Interviewer: What is the target?

Designer: BolA, a cell division protein from Erwiniaceae. The binder is an antibody Fv.

Interviewer: Here is the target sequence: MKDSEIKKLLITSLPLEKVYVSSDSSNYFKIIAVGKIFSKLNYVQKQQLIYKQLAKYISNNTIHAISIKTYTPEEWSSNKEIGNF

And the starting heavy and light chains: VH: EVKLVESGGGLVQPGGSLRLSCATSGFTFSSYLMAWVRQPPGKALEWLAFIYSSNNDGTTDYSASVKGRFTISRDNSQSILYLQMNTLRAEDSATYYCARGADFEARMAYWGQGTLVTVSA VL: QVLMTQTPLSLPVSLGDQASISCRSSQSLLQSFPEDVLEWYLQKPGQSPKLLIYKASNRFSGVPDRFSGSGSGTDFTLKISRVEAEDLGVYYCFQISLTEDTFGGGTKLEIK

The predicted pose of the binder on its target:
Amino acid sequence: MKDSEIKKLLITSLPLEKVYVSSDSSNYFKIIAVGKIFSKLNYVQKQQLIYKQLAKYISNNTIHAISIKTYTPEEWSSNKEIGNF
Amino acid sequence: EVKLVESGGGLVQPGGSLRLSCATSGFTFSSYLMAWVRQPPGKALEWLAFIYSSNNDGTTDYSASVKGRFTISRDNSQSILYLQMNTLRAEDSATYYCARGADFEARMAYWGQGTLVTVSA
Amino acid sequence: QVLMTQTPLSLPVSLGDQASISCRSSQSLLQSFPEDVLEWYLQKPGQSPKLLIYKASNRFSGVPDRFSGSGSGTDFTLKISRVEAEDLGVYYCFQISLTEDTFGGGTKLEIK
């Protein structure tokens, strides 16, 4: 599964201000999602919101593993991790 | 009232270029997904491109039939959507519509009246 | 590539009849998204298209309740419970997938 396909799936399904997806050759994907939607959610709720969109691909091994980081726009403005994607 | 008005259509020679505009009003333009769709005379609708809102990363998506030749873009300060069409062919002759999405409801909830493009030697 | 096949190509009706229009995809739309991202549009003669149904079964604002969408996966149906003169025109389905977004070929609803 391609990085661009995961990005399209997430921006189609959720109101996210930014989405960054990177991967390695083993279908391990790193996802950064930035959105106002996260401001009222706890850690588990944030993870589940993203996992729900990807669940089918995880269960059929199209996606081997994912790492999800979520930020509000305010949290993102102070974050230095953009260079890793 | 949501209003979309396409312009810039006309007669152009094969291999030529044309830029279509879609002037919008009645909504916060930057918040919505926008689309271009065409319809050759007497034929079915054909989706061409989406440009996502600023709240959805502003990503673009193209049909295979126009990828590499057409460019969708938006000017959020003027509330205008554009379609740059290069390397035009006779099969690109159609009425071109712009459309606005309704967030997570639909991709093309509101449509303009269309502008006619004719590619002819 | 996802192909959308609409049937029939032409559907002649009398006013007040129930009409049923089919749209079939070459692969399940649930392969791309957890919901069916399928929309129905009506283009009346000489007019721009208008949205009727989104996500297979949800009526867009202002659409009369005589329009209903159903189906999932590969097979989708638009029903009109009582056809009115304003319902005449060409109906299109539209699907969104991860690789390509496509219209069906259209179904013309006309008076017999």
């Amino acid at each position: 599964m391609k990085d661009s396909e995961i990005k399209k799936l997430l921006i189609t399904s959720l109101p996210l201000e930014k989405v960054y997806v990177s991967s390695d050759s083993s279908n391990y994907f790193k996802i950064i999602a930035v959105g106002k939607i996260f401001s009222k959610l706890n850690y588990v709720q944030k993870q589940q919101l993203i996992y729900k969109q990807l669940a089918k691909y995880i269960s059929n091994n199209t996606i081997h593993a994912i790492s999800i980081k979520t930020y509000t726009p305010e949290e993102w403005s102070s974050n230095k991790e953009i260079g890793n994607f | 009232e949501v209003k979309l008005v396409e312009s810039g259509g006309g007669l152009v020679q094969p291999g030529g270029s044309l830029r279509l505009s879609c002037a919008t009003s009645g909504f916060t333009f930057s918040s919505y997904l926008m689309a271009w769709v065409r319809q050759p005379p007497g034929k079915a609708l054909e989706w061409l491109a989406f440009i996502y809102s600023s709240n959805n990363d502003g990503t673009t998506d193209y049909s295979a039939s126009v990828k590499g030749r057409f460019t969708i873009s938006r000017d959020n300060s003027q509330s205008i959507l554009y379609l740059q069409m290069n390397t035009l062919r006779a099969e690109d002759s159609a009425t071109y519509y712009c459309a606005r999405g309704a967030d997570f409801e639909a991709r093309m909830a509101y449509w303009g009246q269309g502008t006619l493009v004719t590619v002819s030697a | 590539q996802v192909l959308m096949t609409q049937t029939p190509l032409s559907l002649p009706v009398s006013l007040g009849d129930q009409a049923s229009i089919s749209c079939r995809s070459s692969q399940s739309l649930l392969q791309s998204f957890p919901e069916d991202v399928l929309e129905w549009y009506l283009q009346k003669p000489g007019q721009s298209p208008k949205l009727l149904i989104y996500k297979a079964s949800n009526r867009f604002s202002g659409v009369p309740d005589r329009f209903s969408g159903s189906g999932s996966g590969t097979d989708f149906t638009l029903k009109i419970s009582r056809v009115e003169a304003e319902d005449l025109g060409v109906y299109y389905c539209f699907q969104i997938s991860l690789t390509e977004d496509t219209f069906g070929g259209g179904t013309k609803l006309e008076i017999k």

Where is the site?

Designer: It spans the first helix, the following loop and strand, and part of a later helix. Numbering runs sequentially along each chain. Every structure and binding change here is a computed prediction, not an observation.

Interviewer: One variant takes heavy tyrosine 52 to glutamine, light leucine 30 to phenylalanine and light phenylalanine 33 to glycine. Is my colleague right that it binds more poorly?

Designer: The start has no reliable pose, so the old contacts are unknown. Your colleague is right, by the prediction. The variant has no reliable pose either, leaving the cause open.

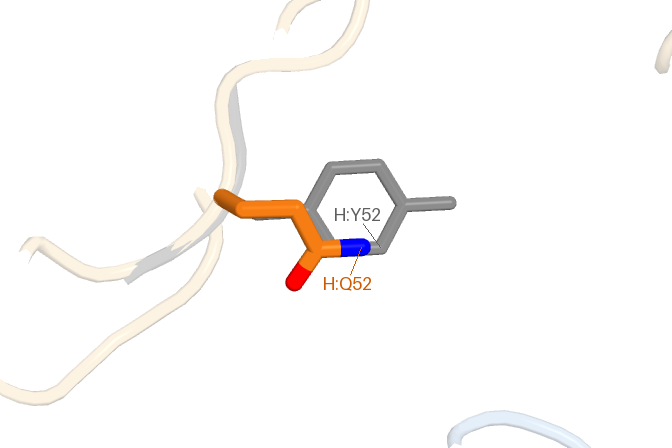
Heavy tyrosine 52 to glutamine, with no target residue near enough to draw; close-ups show old side chains gray, new ones orange and target residues blue. Throughout, dashed lines are the polar contacts of just the one model drawn; a bond that most other predictions lack is treated as absent in the text.

Interviewer: Is the binder improved by heavy aspartate 57 to glutamate, in CDR-H2?

Designer: It appears not; predicted binding worsens. The swap lengthens an acidic side chain, but neither version settles on the target, so contacts offer no explanation.

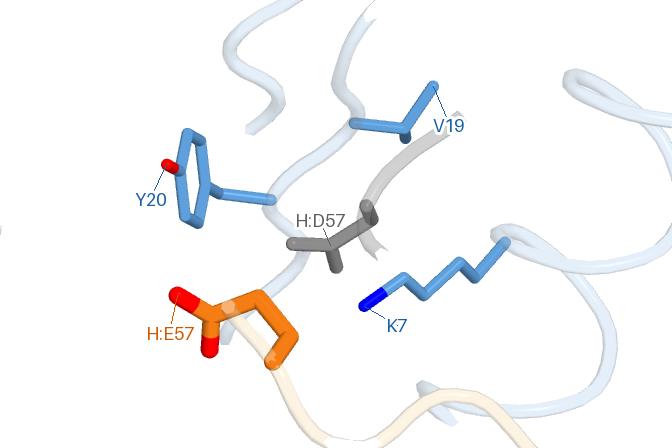
Heavy aspartate 57 to glutamate, with target Lys7, Val19 and Tyr20.

Interviewer: Would heavy arginine 107 to tyrosine, in CDR-H3, compromise the hold?

Designer: Yes, the predicted hold weakens. A ring replaces a positive charge, with the pose uncertain before and after. The start remains our working design.

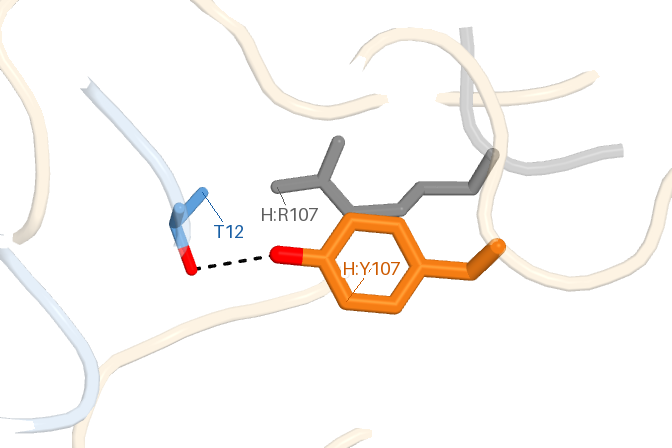
Heavy arginine 107 to tyrosine, with target Thr12.

Interviewer: Does heavy aspartate 103 to asparagine, in the same loop, make it less effective?

Designer: No, it is predicted to bind better, and becomes the working design. A confident pose emerges, with heavy Asn103 against target Ile11. A neutral amide is probably easier than a charge to bury beside that hydrophobic side chain.

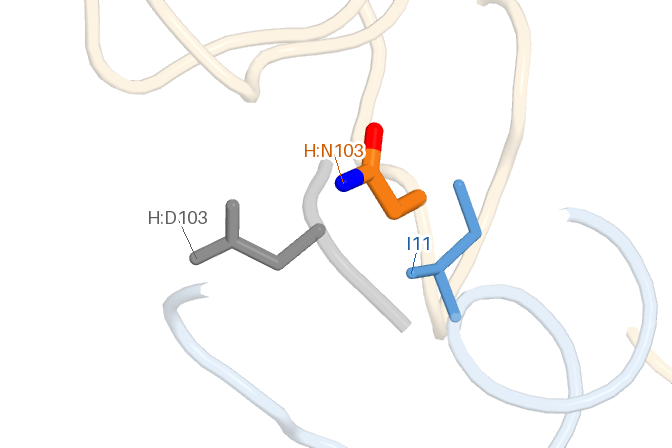
Heavy aspartate 103 to asparagine, with target Ile11.

Interviewer: Would ordering heavy arginine 107 to tyrosine on this background give me a better binder?

Designer: Here the arginine hydrogen-bonds to target Thr12. No, expect a far worse one. The pose becomes uncertain, suggesting that the arginine helps seat the loop.

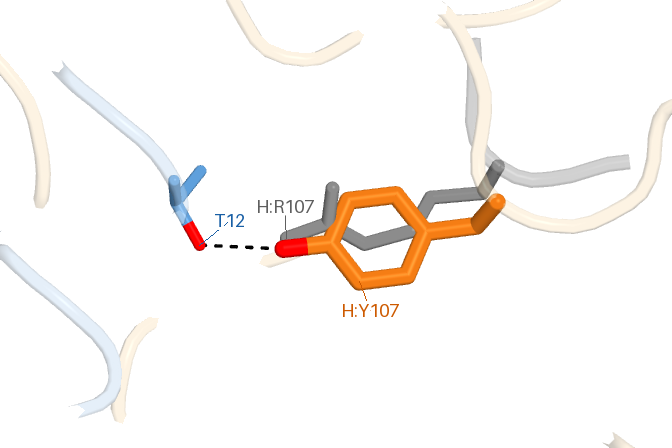
Heavy arginine 107 to tyrosine, beside target Thr12.

Interviewer: Up, down or flat: heavy asparagine 56 to serine, light serine 32 to threonine and light serine 97 to aspartate?

Designer: The asparagine grazes target Lys18, while the serines make backbone hydrogen bonds to target Tyr57 and Lys8, respectively. Predicted binding goes down. Both bonds survive, but heavy Ser56 has no stable contact, light Phe33 leaves target Lys8, and light Leu98 leaves target Tyr57. That lost packing may be the cost, though no single swap can be blamed.

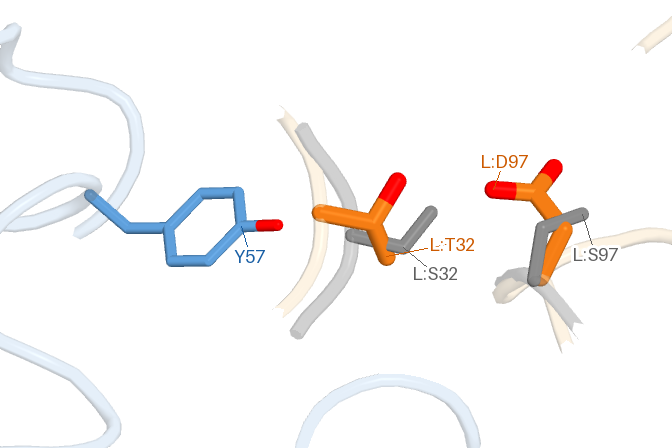
Light serine 32 to threonine and serine 97 to aspartate, with target Tyr57.

Interviewer: My colleague expects weaker binding from heavy threonine 59 to glutamate with heavy phenylalanine 104 to valine. Your opinion?

Designer: The threonine hydrogen-bonds to target Lys7, and the ring lies against target Ser13, Leu14 and Pro15. The prediction agrees: far weaker, with no dependable pose. Valine may be too small to cover that patch, but the glutamate could also contribute.

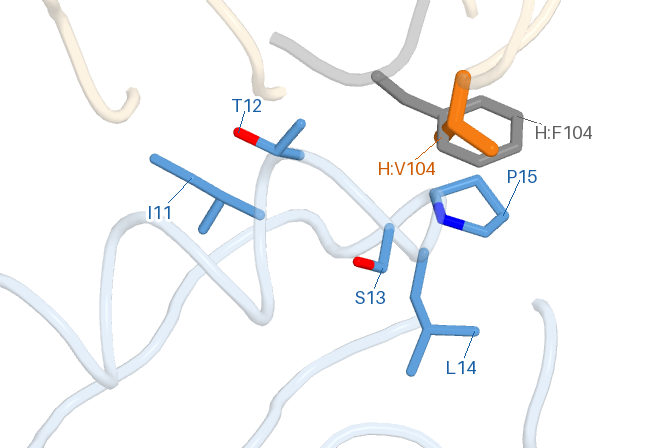
Heavy phenylalanine 104 to valine, with target Ile11 through Pro15.

Interviewer: Do heavy phenylalanine 104 to tyrosine, heavy alanine 109 to isoleucine and light isoleucine 96 to valine improve it?

Designer: The ring covers that same patch, the alanine has no regular partner, and the isoleucine brushes target Lys8. It appears so; predicted binding improves, and all three enter the working design. Tyrosine preserves the ring's packing and the other two positions make no new contacts, so the gain's source is unclear.

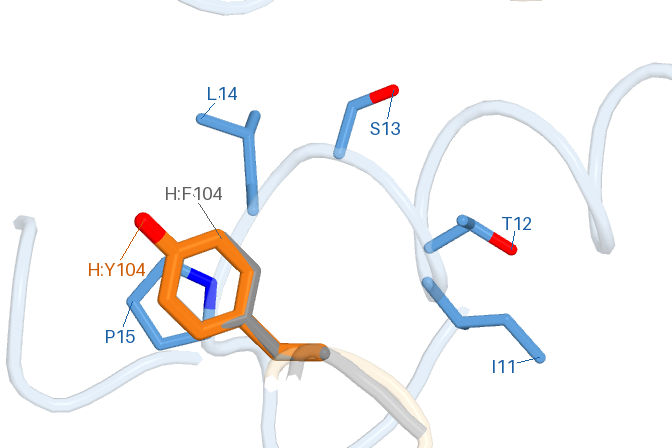
Heavy phenylalanine 104 to tyrosine, with target Ile11 through Pro15.

Interviewer: Would heavy tyrosine 52 to asparagine with heavy alanine 102 to glutamine loosen the hold?

Designer: The tyrosine rests on target Ile11; the alanine makes no lasting contact. Unlikely; the predicted hold tightens, and both carry forward. Heavy Asn52 only skims Ile11 and heavy Gln102 finds no partner, but heavy Asn56 now meets Ile11. Light Leu98 loses target Leu9 and Tyr57. Perhaps the smaller residue lets CDR-H2 settle differently, though neither swap is tested alone.

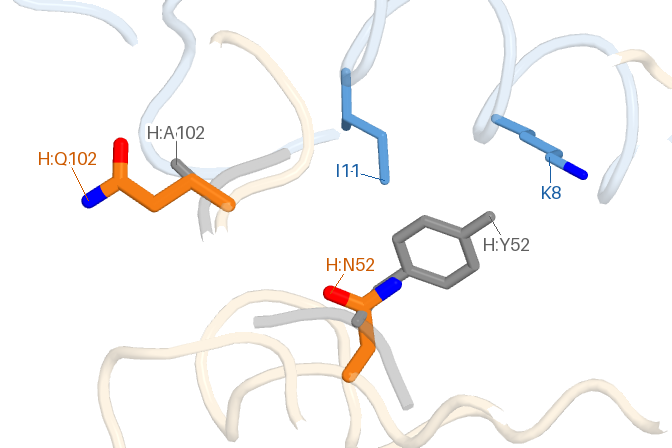
Heavy tyrosine 52 to asparagine and alanine 102 to glutamine, with target Lys8 and Ile11.

Interviewer: Does heavy arginine 107 to tyrosine make this working design less effective?

Designer: The arginine still bonds to target Thr12. Yes, far less effective in the prediction. Tyrosine keeps a hydrogen bond to Thr12 and adds packing, so the contacts don't explain it. Since the swap hurts in every background tried, arginine's charge or flexibility probably matters.

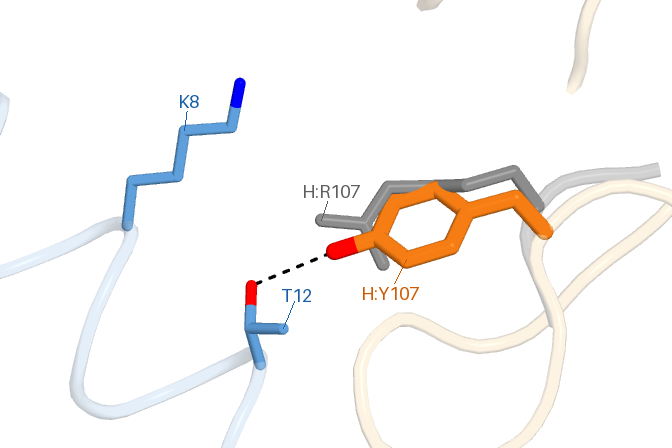
Heavy arginine 107 to tyrosine, with target Lys8 and Thr12.

Interviewer: Should I order light phenylalanine 33 to tyrosine, valine 96 to glycine and aspartate 101 to asparagine together?

Designer: The phenylalanine nestles against target Lys8, Leu9 and Thr12, the valine grazes Lys8, and the aspartate forms a salt bridge with it. No, expect a far worse binder, with no trustworthy pose. Removing the charge, adding a hydroxyl to a packed ring and loosening CDR-L3 with glycine are all plausible causes.

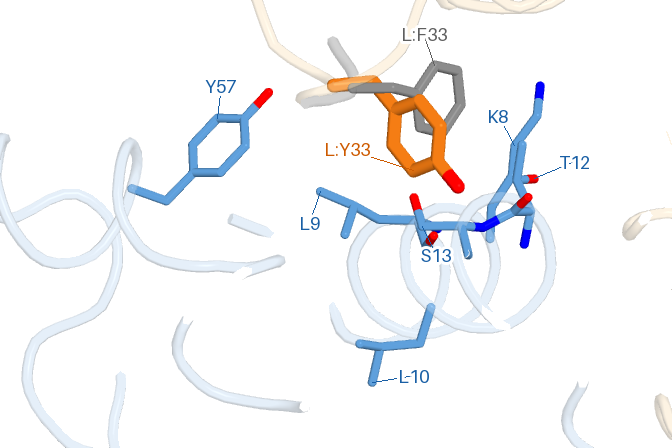
Light phenylalanine 33 to tyrosine, with target Lys8, Leu9, Thr12 and Tyr57 among its neighbours.

Interviewer: Up, down or flat after light leucine 98 to methionine?

Designer: The leucine lies against target Glu5 and Lys8. Down, as modelled. Methionine keeps both and also reaches Leu9, so extra contact is no guarantee. Its more flexible chain may cost more to hold in place.

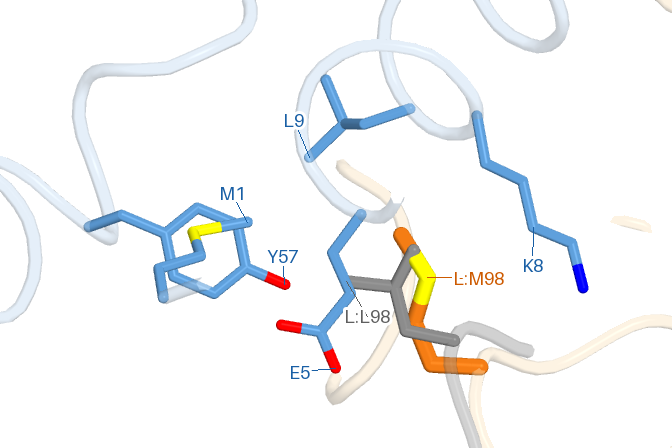
Light leucine 98 to methionine, with target Met1, Glu5, Lys8, Leu9 and Tyr57.

Interviewer: Is it true, as my colleague thinks, that heavy tyrosine 104 to lysine weakens binding?

Designer: That ring covers target Ser13, Leu14 and Pro15. Yes, predicted binding falls sharply, and the pose is no longer reliable. This uncharged patch probably wants a broad aromatic face, which a slender, charged lysine lacks.

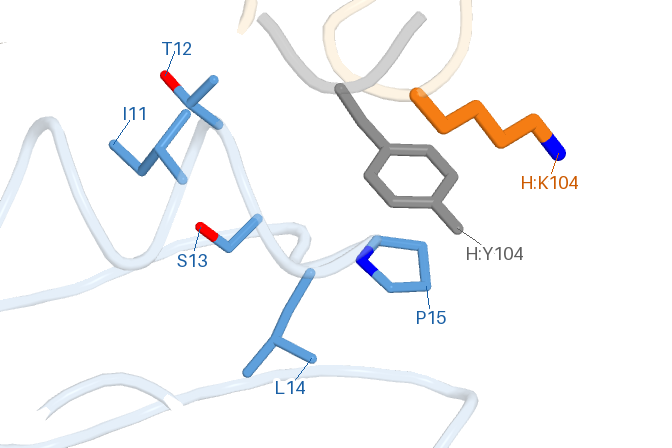
Heavy tyrosine 104 to lysine, with target Ile11 through Pro15.

Interviewer: Is it improved by heavy asparagine 55 to isoleucine, heavy tyrosine 104 to phenylalanine and light serine 97 to arginine?

Designer: The asparagine leans on target Lys18, the tyrosine covers its patch, and the serine has a backbone bond to target Lys8. It appears not; predicted binding worsens. Those contacts persist, heavy Ile55 adds a backbone bond to Lys18, and light Leu98 reaches target Leu9, but heavy Asn56 loses target Ile11. That loss, or arginine's charge near Lys8, could be responsible.

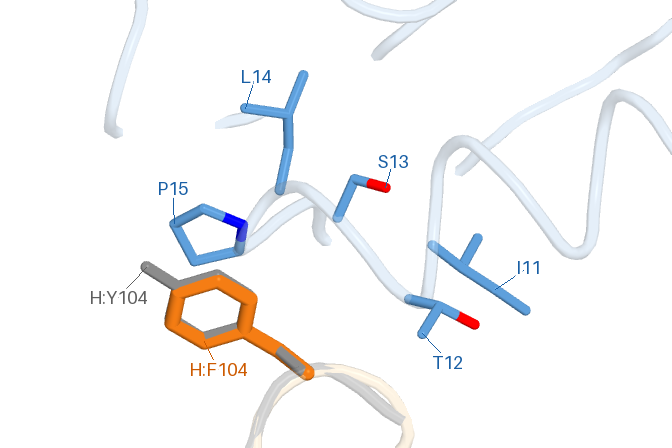
Heavy tyrosine 104 to phenylalanine, with target Ile11 through Pro15.

Interviewer: Would heavy threonine 59 to aspartate compromise the hold?

Designer: By now the threonine has no consistent target contact. Unlikely; the predicted hold tightens, and the swap stays. Aspartate forms a salt bridge with target Lys7. Heavy Asp57 gains one with target Lys18, heavy Asn55 makes a backbone bond to Lys18, and light Pro34 meets target Ser13. Matching the lysines' charge probably helps seat the loop. The earlier glutamate here came with loss of the ring at heavy 104, so it is no fair comparison.

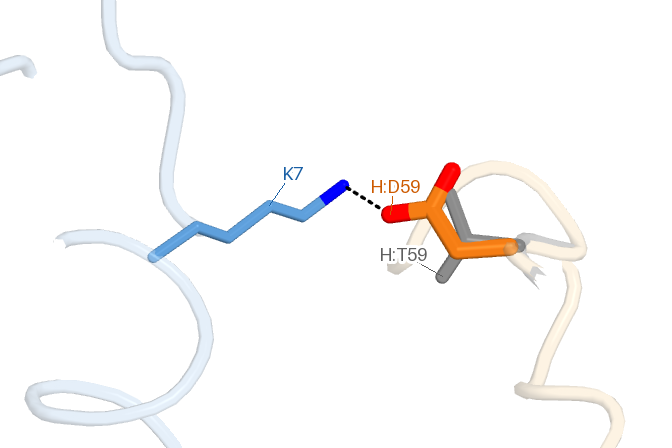
Heavy threonine 59 to aspartate, with target Lys7.

Interviewer: Which design comes out best?

Designer: That one, with a confident pose and far better predicted binding than the start. It carries heavy Asn52, Asp59, Gln102, Asn103, Tyr104 and Ile109, plus light Val96.

Its sequence is: VH: EVKLVESGGGLVQPGGSLRLSCATSGFTFSSYLMAWVRQPPGKALEWLAFINSSNNDGDTDYSASVKGRFTISRDNSQSILYLQMNTLRAEDSATYYCARGQNYEARMIYWGQGTLVTVSA VL: QVLMTQTPLSLPVSLGDQASISCRSSQSLLQSFPEDVLEWYLQKPGQSPKLLIYKASNRFSGVPDRFSGSGSGTDFTLKISRVEAEDLGVYYCFQVSLTEDTFGGGTKLEIK

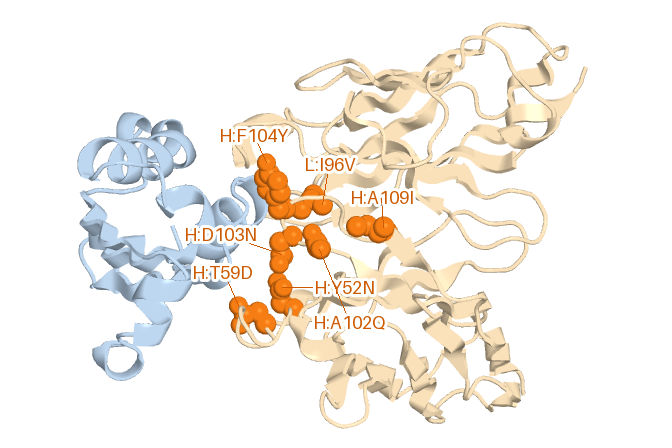
The final complex, target pale blue and binder pale orange, with changed side chains as orange spheres.

Interviewer: So what does this target want?

Designer: The predictions favor acids facing its lysines: heavy Asp57 and Asp59 at Lys7, Asp57 also at Lys18, and heavy Asp61 and light Asp101 at Lys8. They favor neutral asparagine at heavy 103 against target Ile11, an aromatic ring at heavy 104 over target Ser13 to Pro15, and arginine at heavy 107 for target Thr12. Light Phe33 and Leu98 pack along the first helix, while light residues 30 to 32 make backbone bonds to target Lys56 and Tyr57.

They disfavor aspartate at heavy 103, lysine at heavy 104, tyrosine at heavy 107 and methionine at light 98. At those last two positions, touching more of the target comes with weaker predicted binding.